# Shaping a minibinder against a peptidase C39 domain

The surface we are looking at is a patch of strands and loops, with hydrophobic side chains in the middle and polar and charged ones around them. It belongs to a peptidase C39 domain-containing protein from unclassified Queuovirinae, and a 63-residue minibinder covers it with its own strands and loops. Every structure and binding outcome here comes from computation rather than experiment.

The target sequence: MTIKLQHQPDQITCVSACAAMLMDRPVEAVVDEFHDDFYNYFIELDSYLAKHGVKLERTLNRQFLEHGAVYVLLVPSLNSHAHFHQVLADTRGAEVKIYDPARKGTQRYVGPCQAVEPGETEIISWVIDYKVVKAPAIGVE

The starting binder: GPPPRKFAFILDTRDEDGRPAYVVALYINDGDRFALIAESPEDLAELVARLRAEGYEVQDNRR

Computed backbone of the complex, before any changes:
């Protein structure tokens, strides 16, 4: 199953949008349910997703994407200098596919070695925040 | 169990003028992340040395 791209509704809701894509739930519902608690450090992404049947795992490998998995990546924001942004990387197909929840009409990341169109930037540097171990809505085990 | 570990990850970025710059992502505990900017290789080297002295494990994730 492929991931259905969703877009953060606000400048600060990329983590909620990544969660929404992993659950295949509307991003607006996830923002309402999760964002304030996450933003104020009352709940972490993996704890929230566990309540919804999605399991994330921290790994010692924080850099190298392996084939056959889905990852949550921390990247430098293209739209807010000196801020972080979060994207999904899907390595299950022939190419690494980046799902960047950046707001429509703003700058977004695309996968390595793709032709770069206006508004797109090839992803080159990231931290692996999580490997997705279980996410039924997107076909991970 | 093992003691808490502190991590700093070096990432590529650009400054507001499009020049090469670096973001250092600090993981103070597993959920807290902070960004530091270095605008030159010299500033980055100085920042990295300080972070290592403070007990951060530094990993270079640049291409």
């Amino acid at each position: 199953m492929t991931i259905k791209l969703q877009h953060q509704p606000d400048q600060i809701t990329c983590v909620s949008a990544c969660a929404a894509m992993l659950m295949d739930r509307p991003v607006e519902a996830v923002v309402d349910e999760f964002h304030d608690d996450f933003y104020n450090y009352f709940i972490e992404l993996d704890s929230y997703l566990a309540k919804h049947g999605v399991k994330l795992e921290r790994t010692l490998n924080r850099q190298f994407l392996e084939h056959g998995a889905v990852y949550v990546l921390l990247v430098p924001s293209l739209n807010s200098h000196a801020h972080f942004h979060q994207v999904l990387a899907d390595t299950r197909g022939a190419e690494v596919k980046i799902y960047d929840p950046a707001r429509k009409g703003t700058q977004r990341y695309v996968g390595p070695c793709q032709a770069v169109e206006p508004g797109e930037t090839e992803i080159i540097s990231w931290v692996i925040d999580y490997k997705v171990v279980k996410a039924p809505a997107i076909g991970v085990e | 169990g093992p003691p808490p570990r502190k991590f700093a990850f070096i990432l590529d970025t650009r400054d507001e003028d499009g020049r090469p710059a670096y973001v250092v992502a600090l993981y103070i505990n597993d959920g807290d992340r902070f960004a530091l900017i270095a605008e030159s290789p010299e500033d980055l080297a100085e920042l990295v040395a300080r972070l290592r002295a403070e007990g951060y494990e530094v990993q270079d994730n640049r291409r």

On the binder's first strand, Phe9, Leu11 and Thr13 together cover the target's Arg62, Pro76 and Ser125 through Val127. The second and third strands lie over the target's Leu74 and Phe84, while the binder's tail reaches the target's Gln63 and Glu122. We compare each variant with the parent sequence, meaning the best binder up to that point.

## The hydrophobic patch and the binder's tail

Predicted affinity for the target after V23L and D32P: greatly improved. On the second strand, Leu23 keeps valine's contacts with the target's Pro76 and Phe84 and extends to Ala82. On the third, Asp32 only grazes the target's Tyr41, whereas Pro32 settles against its Leu74 and Phe84. The added nonpolar packing seems to outweigh binder Arg33 losing its contact with target Leu74 and its salt bridge to Asp129. We cannot divide the credit, and both mutations go forward.

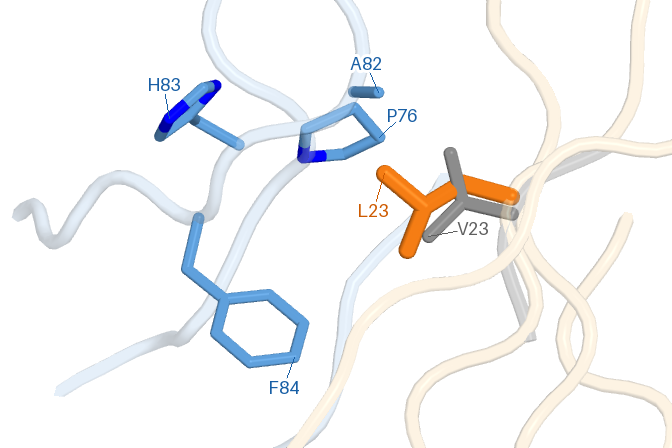
V23L beside target Pro76, Ala82 and Phe84, with the old side chain in gray, the new one in orange and target residues in blue. Here and below, any dashes link polar atoms that lie close in one sampled model; the text follows the consensus of the predictions, so the two can differ.

After T13L, P32N and N61S, the predicted affinity is far lower. No reliable pose emerges, so we can only ask what the parent residues do. Thr13 rests on target Pro76, and Pro32 on target Leu74 and Phe84. In the tail, Asn61 hydrogen-bonds to the backbone of the target's Arg62 and Trp126. Disturbing any of these could be responsible.

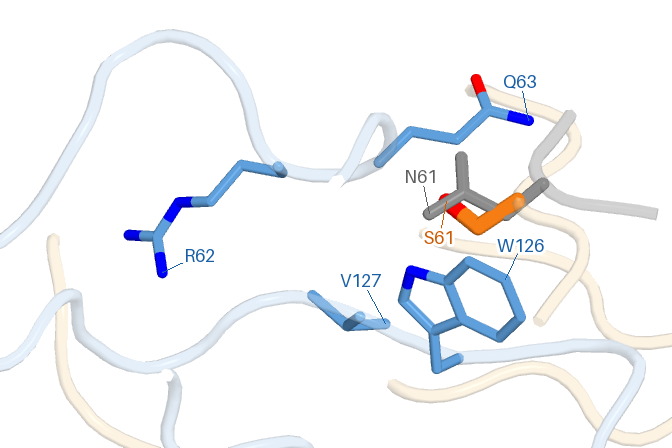
N61S, laid onto the parent's pose, with target Arg62, Gln63, Trp126 and Val127.

The variant with L23W and N61Y is expected to bind less avidly than the parent sequence. Trp23 spreads onto the target's Leu74 and Val75 but leaves Ala82, and binder Ala25 comes off target Phe84. Tyr61 lies against the target's Arg62, Gln63 and Val127 without asparagine's hydrogen bonds. Larger rings find new surface, but apparently not enough to repay what they displace.

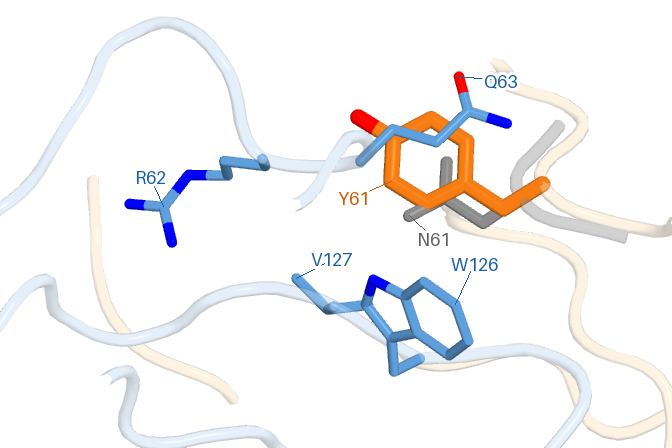
N61Y among the target's Arg62, Gln63, Trp126 and Val127.

Computed affinity after E16D and A35K: reduced. The binder's loop residue Glu16 leans on target His81, which the shorter aspartate hardly reaches. On the third strand, Lys35 keeps alanine's contact with target Phe84 and adds a hydrogen bond to the backbone of Ala82. Despite some gains elsewhere, binder Asp12 loses its backbone hydrogen bond to target Ser125, and binder Thr13 and Leu23 lose packing. Accommodating a long, charged side chain may unsettle the neighboring strands.

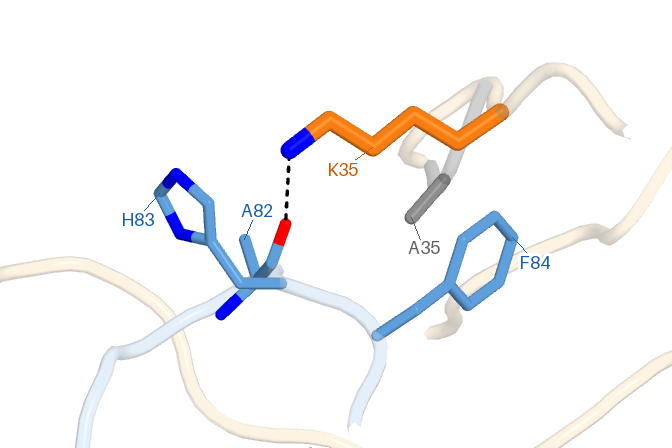
A35K next to the target's Ala82, His83 and Phe84.

After F34Y, A35P and I37A, all on the third strand, the modelled affinity is lower. Position 34 has little to do with the target either way. Pro35 still meets target Phe84, but Ala37 gives up most of isoleucine's packing on target His81 and Ala82, and binder Pro32 leaves the hydrophobic patch. Proline has no backbone NH, so at position 35 it may also distort the strand.

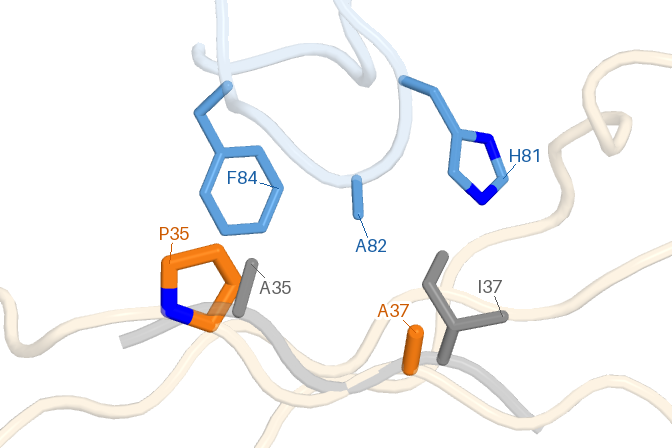
A35P and I37A with target His81, Ala82 and Phe84.

The variant carrying D15Q, L23I and D30E is predicted to bind less avidly than its parent. Position 15 stays at the fringe of target His81. Ile23 touches the same residues as leucine, and Glu30 moves its loop's salt bridge from target Arg62 to Arg58. Meanwhile, binder Pro32 loses target Phe84, and binder Asn61 loses its backbone bond to target Ser125. Perhaps isoleucine's branching near the backbone fits less well, though nothing isolates it.

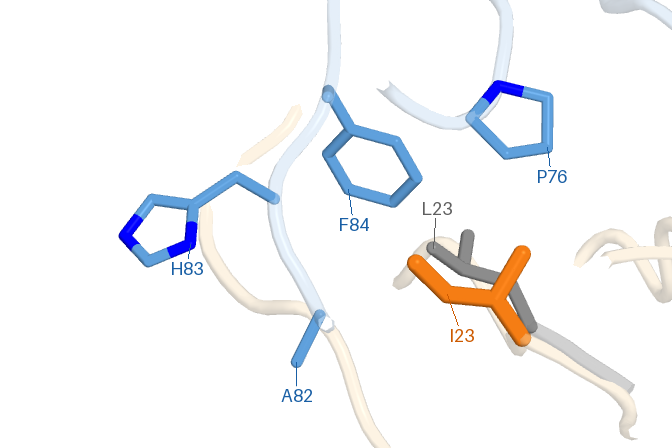
L23I against the target's Pro76, Ala82 and Phe84.

## Around the target's Ser125 and Val127

Predicted affinity after F9V, D12T and Y27A: sharply reduced, with no dependable pose. In the parent, Phe9 and Tyr27 both lie on target Val127, and Tyr27 hydrogen-bonds to target Asp129. Asp12 sits against target Ile124 and bonds through its backbone to Ser125. Removing both aromatic rings plausibly leaves this area poorly covered.

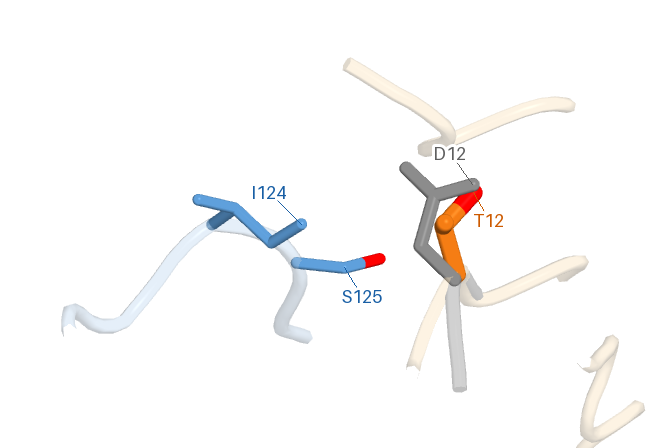
D12T beside target Ile124 and Ser125.

After Y27F, D60N and N61A, the computed affinity is much lower, and again the binder cannot be placed with confidence. Asp60, on the fourth strand, only brushes target Gln63 in the parent. The likelier causes are the other mutations: phenylalanine lacks the hydroxyl for bonding to target Asp129, and alanine lacks the amide that engages the target's backbone.

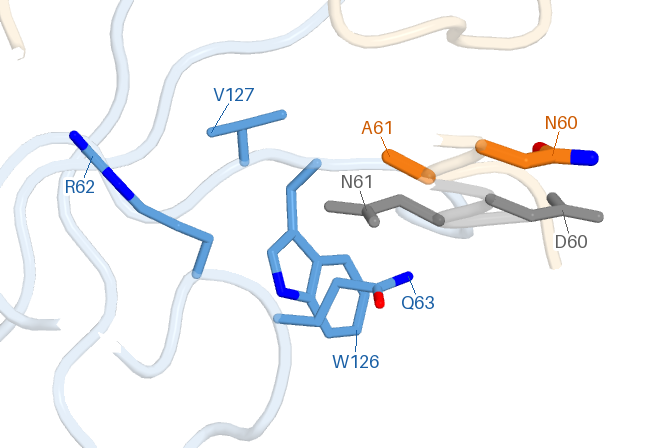
N61A and D60N with target Arg62, Gln63, Trp126 and Val127.

The A35L and N61S variant is expected to bind far less avidly than the parent sequence. Here the whole pose shifts. Leu35 leaves target Phe84 for Leu74, Val75 and Pro76, and pairs backbone to backbone with His83. Ser61 makes no lasting contact, and binder Leu11 slides from target Pro76, Ser125 and Trp126 to Arg62 and Gln63. Extra bulk at 35 may displace a binder whose tail is no longer held.

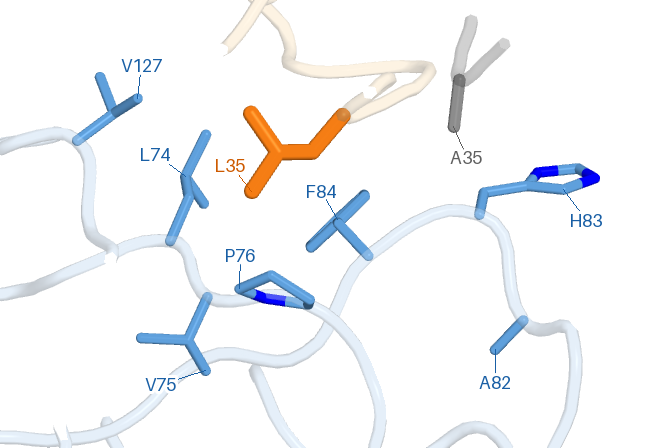
A35L among the target's Leu74, Val75, Pro76, His83 and Phe84.

## The rim and the binder's third strand

Modelled affinity after D12N, G31V and E39D: improved. Asn12 keeps aspartate's contacts with target Ile124 and Ser125. Val31 skims target Tyr41 and Glu44, where glycine skims Arg58, and position 39 has no steady contact before or after. Binder Tyr27 gains packing on target Asp129, but binder Asp30 loses its salt bridge and Asn61 its backbone bond to target Ser125. These contacts do not clearly explain the gain. All three mutations enter the parent sequence.

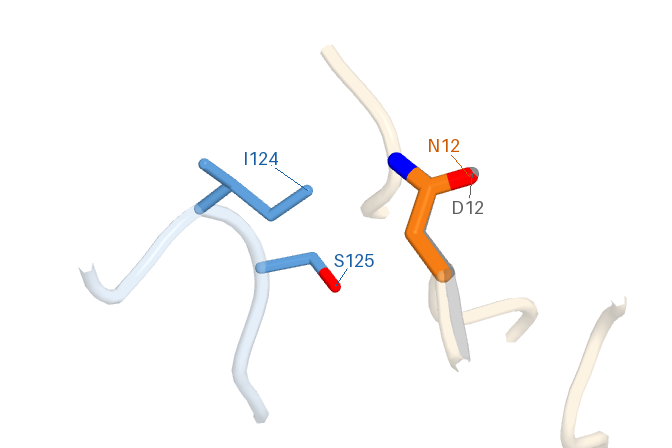
D12N next to the target's Ile124 and Ser125.

After E16Y and D30E, the predicted affinity is about the same. Tyr16 rests on target His81 as glutamate does. Glu30 stays against target Arg58 and adds a salt bridge to Arg62. An exposed ion pair competes with water, which may be why it brings no evident benefit. We keep the parent.

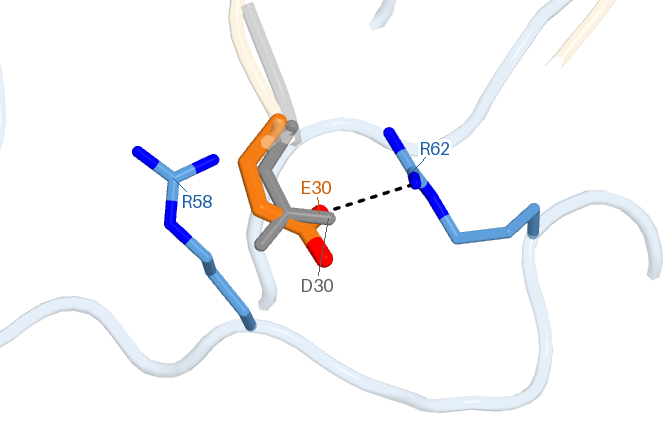
D30E with the target's Arg58 and Arg62.

The L26F and A35E variant is predicted to bind much less avidly than its parent. Position 26, on the second strand, hardly meets target Phe84 in either form. Glu35 touches target Ala82 as well as Phe84, and binder Asp30 and Asn61 regain polar contacts, while Asn12 comes off target Ile124. The contacts alone do not account for so large a drop; one reasonable inference is that a carboxylate pays heavily to shed water against this nonpolar surface.

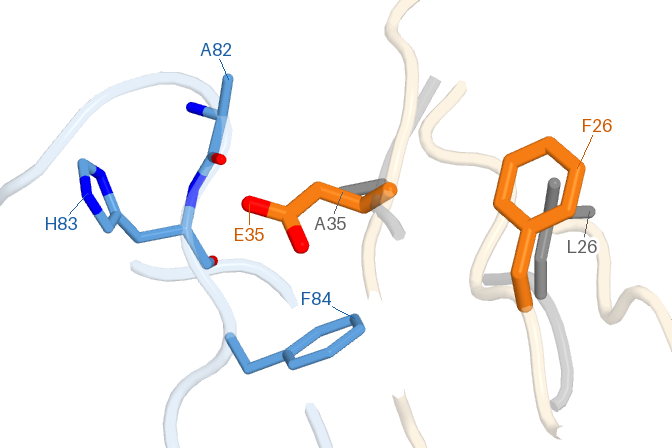
A35E and L26F near target Ala82, His83 and Phe84.

Computed affinity after N12M, R14K and R62K: greatly reduced, with no trustworthy pose. The binder's Arg14 and Arg62 are marginal to the parent's interface, and lysine preserves their charge. That casts suspicion on position 12, where a long, nonpolar methionine replaces a compact polar residue beside target Ile124 and Ser125, though we cannot be sure.

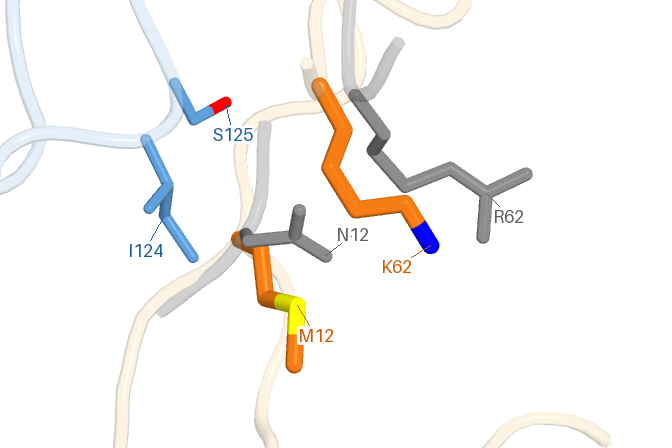
N12M and R62K with target Ile124 and Ser125.

After N12D and E16L, the expected affinity is higher. Position 12 returns to aspartate with the same contacts, and Leu16 takes glutamate's place against target His81. Since the partners are unchanged, any explanation is tentative, but leucine may offer the histidine ring a better nonpolar surface. Both mutations go forward.

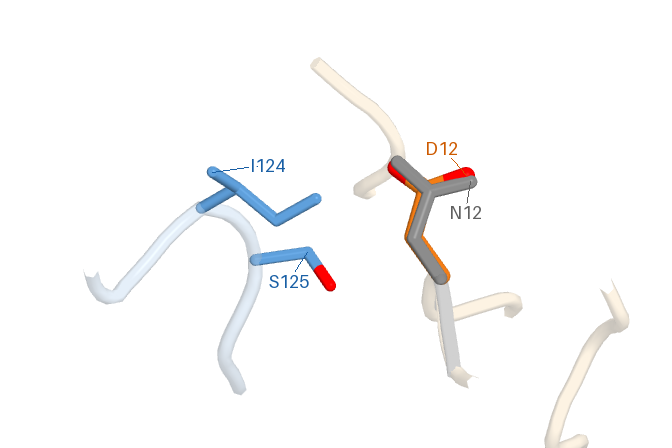
N12D alongside the target's Ile124 and Ser125.

The R33A and R63K variant is predicted to bind about as well as the parent sequence, which we retain. Ala33 gives up arginine's packing on target Tyr41, and binder Val31 loses that contact too. At the end of the tail, Lys63 still lies on target Ile124 but lacks the salt bridge to Glu122. These peripheral contacts appear to contribute little.

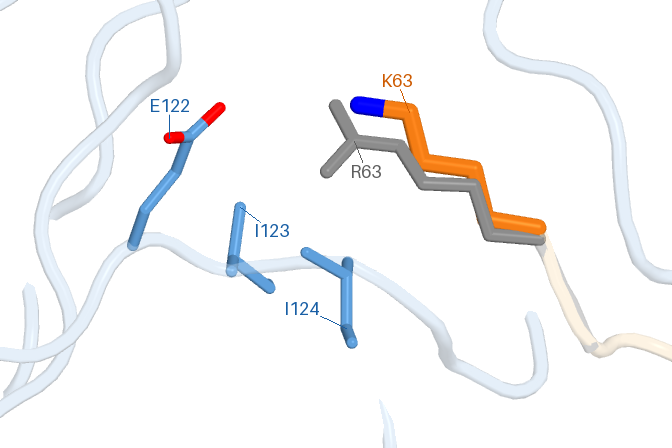
R63K beside target Glu122, Ile123 and Ile124.

Modelled affinity after F34Y and I37V: essentially unchanged, so the parent stays. Tyr34, like phenylalanine, only grazes target Phe84. Val37 preserves isoleucine's packing on target His81 and Ala82, suggesting that a slightly smaller branched side chain is enough here.

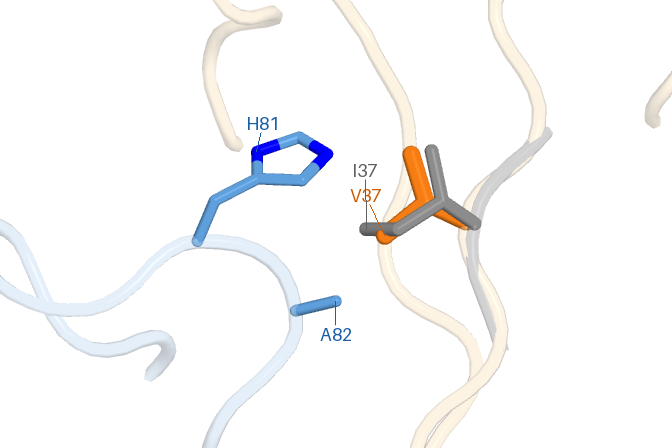
I37V against the target's His81 and Ala82.

## The target's Arg62 and His81 loops

After F9M, L16F and R33W, the predicted affinity is far lower, and no convincing pose is found. Flexible methionine replaces the ring that lies on target Arg62 and Val127, while bulky aromatics replace the residues facing target His81 and Tyr41. Either lost packing or crowding could be at work.

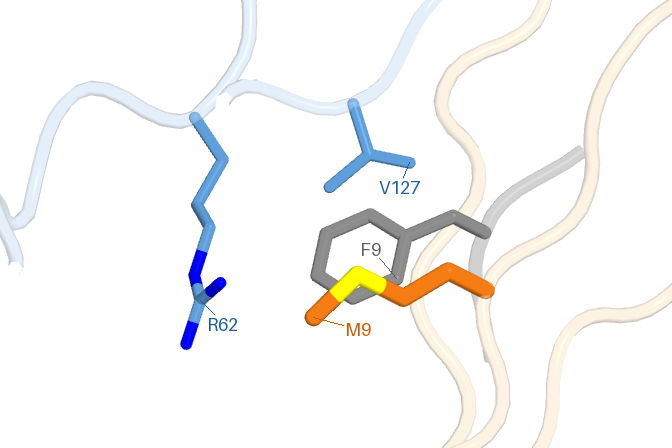
F9M with target Arg62 and Val127.

The variant with L16D, F34Y and N61A is expected to bind less avidly than its parent. Asp16 still touches target His81, and Tyr34 remains marginal. Ala61 gains a backbone bond to target Ser125 but loses asparagine's bonds to the backbone of Arg62 and Trp126, along with its packing on Gln63. Having seen F34Y in a neutral variant, we can suspect positions 16 and 61.

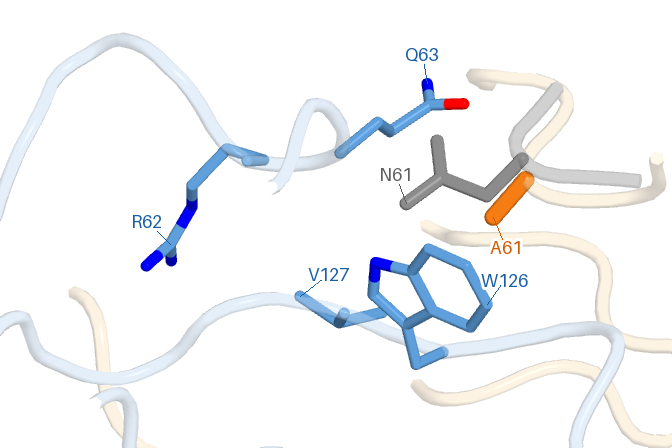
N61A among target Arg62, Gln63, Trp126 and Val127.

Predicted affinity after F9W and N61Y: greatly reduced. Trp9 keeps target Val127 but loses Arg62, and binder Tyr27 also comes away from target Val127. Tyr61 trades asparagine's side-chain hydrogen bonds for packing. New bonds from the tail to target Ile124 and Ser125 apparently do not compensate, perhaps because the enlarged rings crowd the same area.

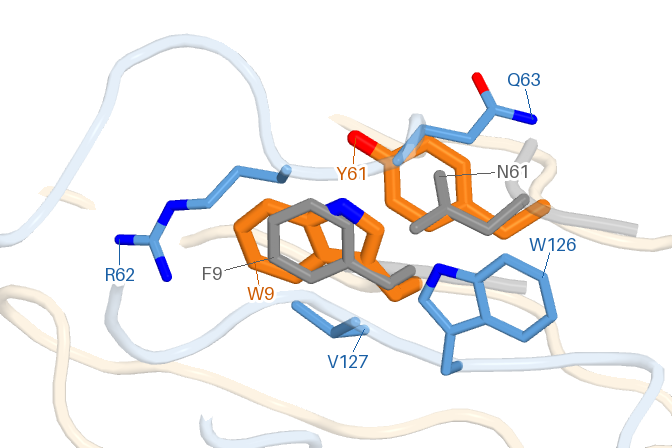
N61Y and F9W around the target's Arg62, Gln63, Trp126 and Val127.

## The whole interface

The best design overall is the one produced by N12D and E16L. It differs from the start by E16L, V23L, G31V, D32P and E39D. Its predicted binding is far better than the start's, and its interface is modelled with confidence.

Its sequence: GPPPRKFAFILDTRDLDGRPAYLVALYINDVPRFALIADSPEDLAELVARLRAEGYEVQDNRR

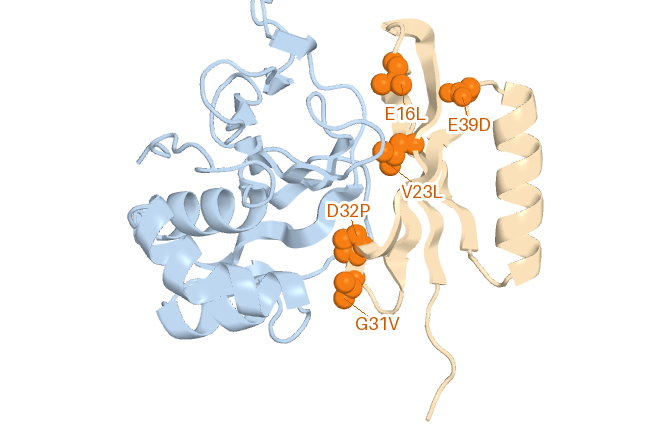
The final complex, with the target in pale blue, the binder in pale orange and side chains that differ from the start as orange spheres.

So what does this target want? Because the mutations always come in groups, we are reading patterns. The predictions favor closely fitted nonpolar cover over the target's Leu74, Pro76, Phe84 and Val127, supplied by the binder's Phe9, Leu11, Leu23, Tyr27 and Pro32. They favor a small alanine at binder position 35 against target Phe84, and, along the target's His81 loop, leucine at binder position 16 with isoleucine or valine at 37.

They also favor well-placed hydrogen bonds: binder Asn61 to the backbone of target Arg62 and Trp126, binder Tyr27 to target Asp129, and the backbone of a compact aspartate or asparagine at binder position 12 to target Ser125. Salt bridges at the rim seem to matter less.

What the predictions disfavor in the binder is charge, bulk or proline at position 35, tryptophan or isoleucine in place of Leu23, and the loss of Phe9, Tyr27 or Asn61, since every variant that replaces one of these is predicted to bind worse.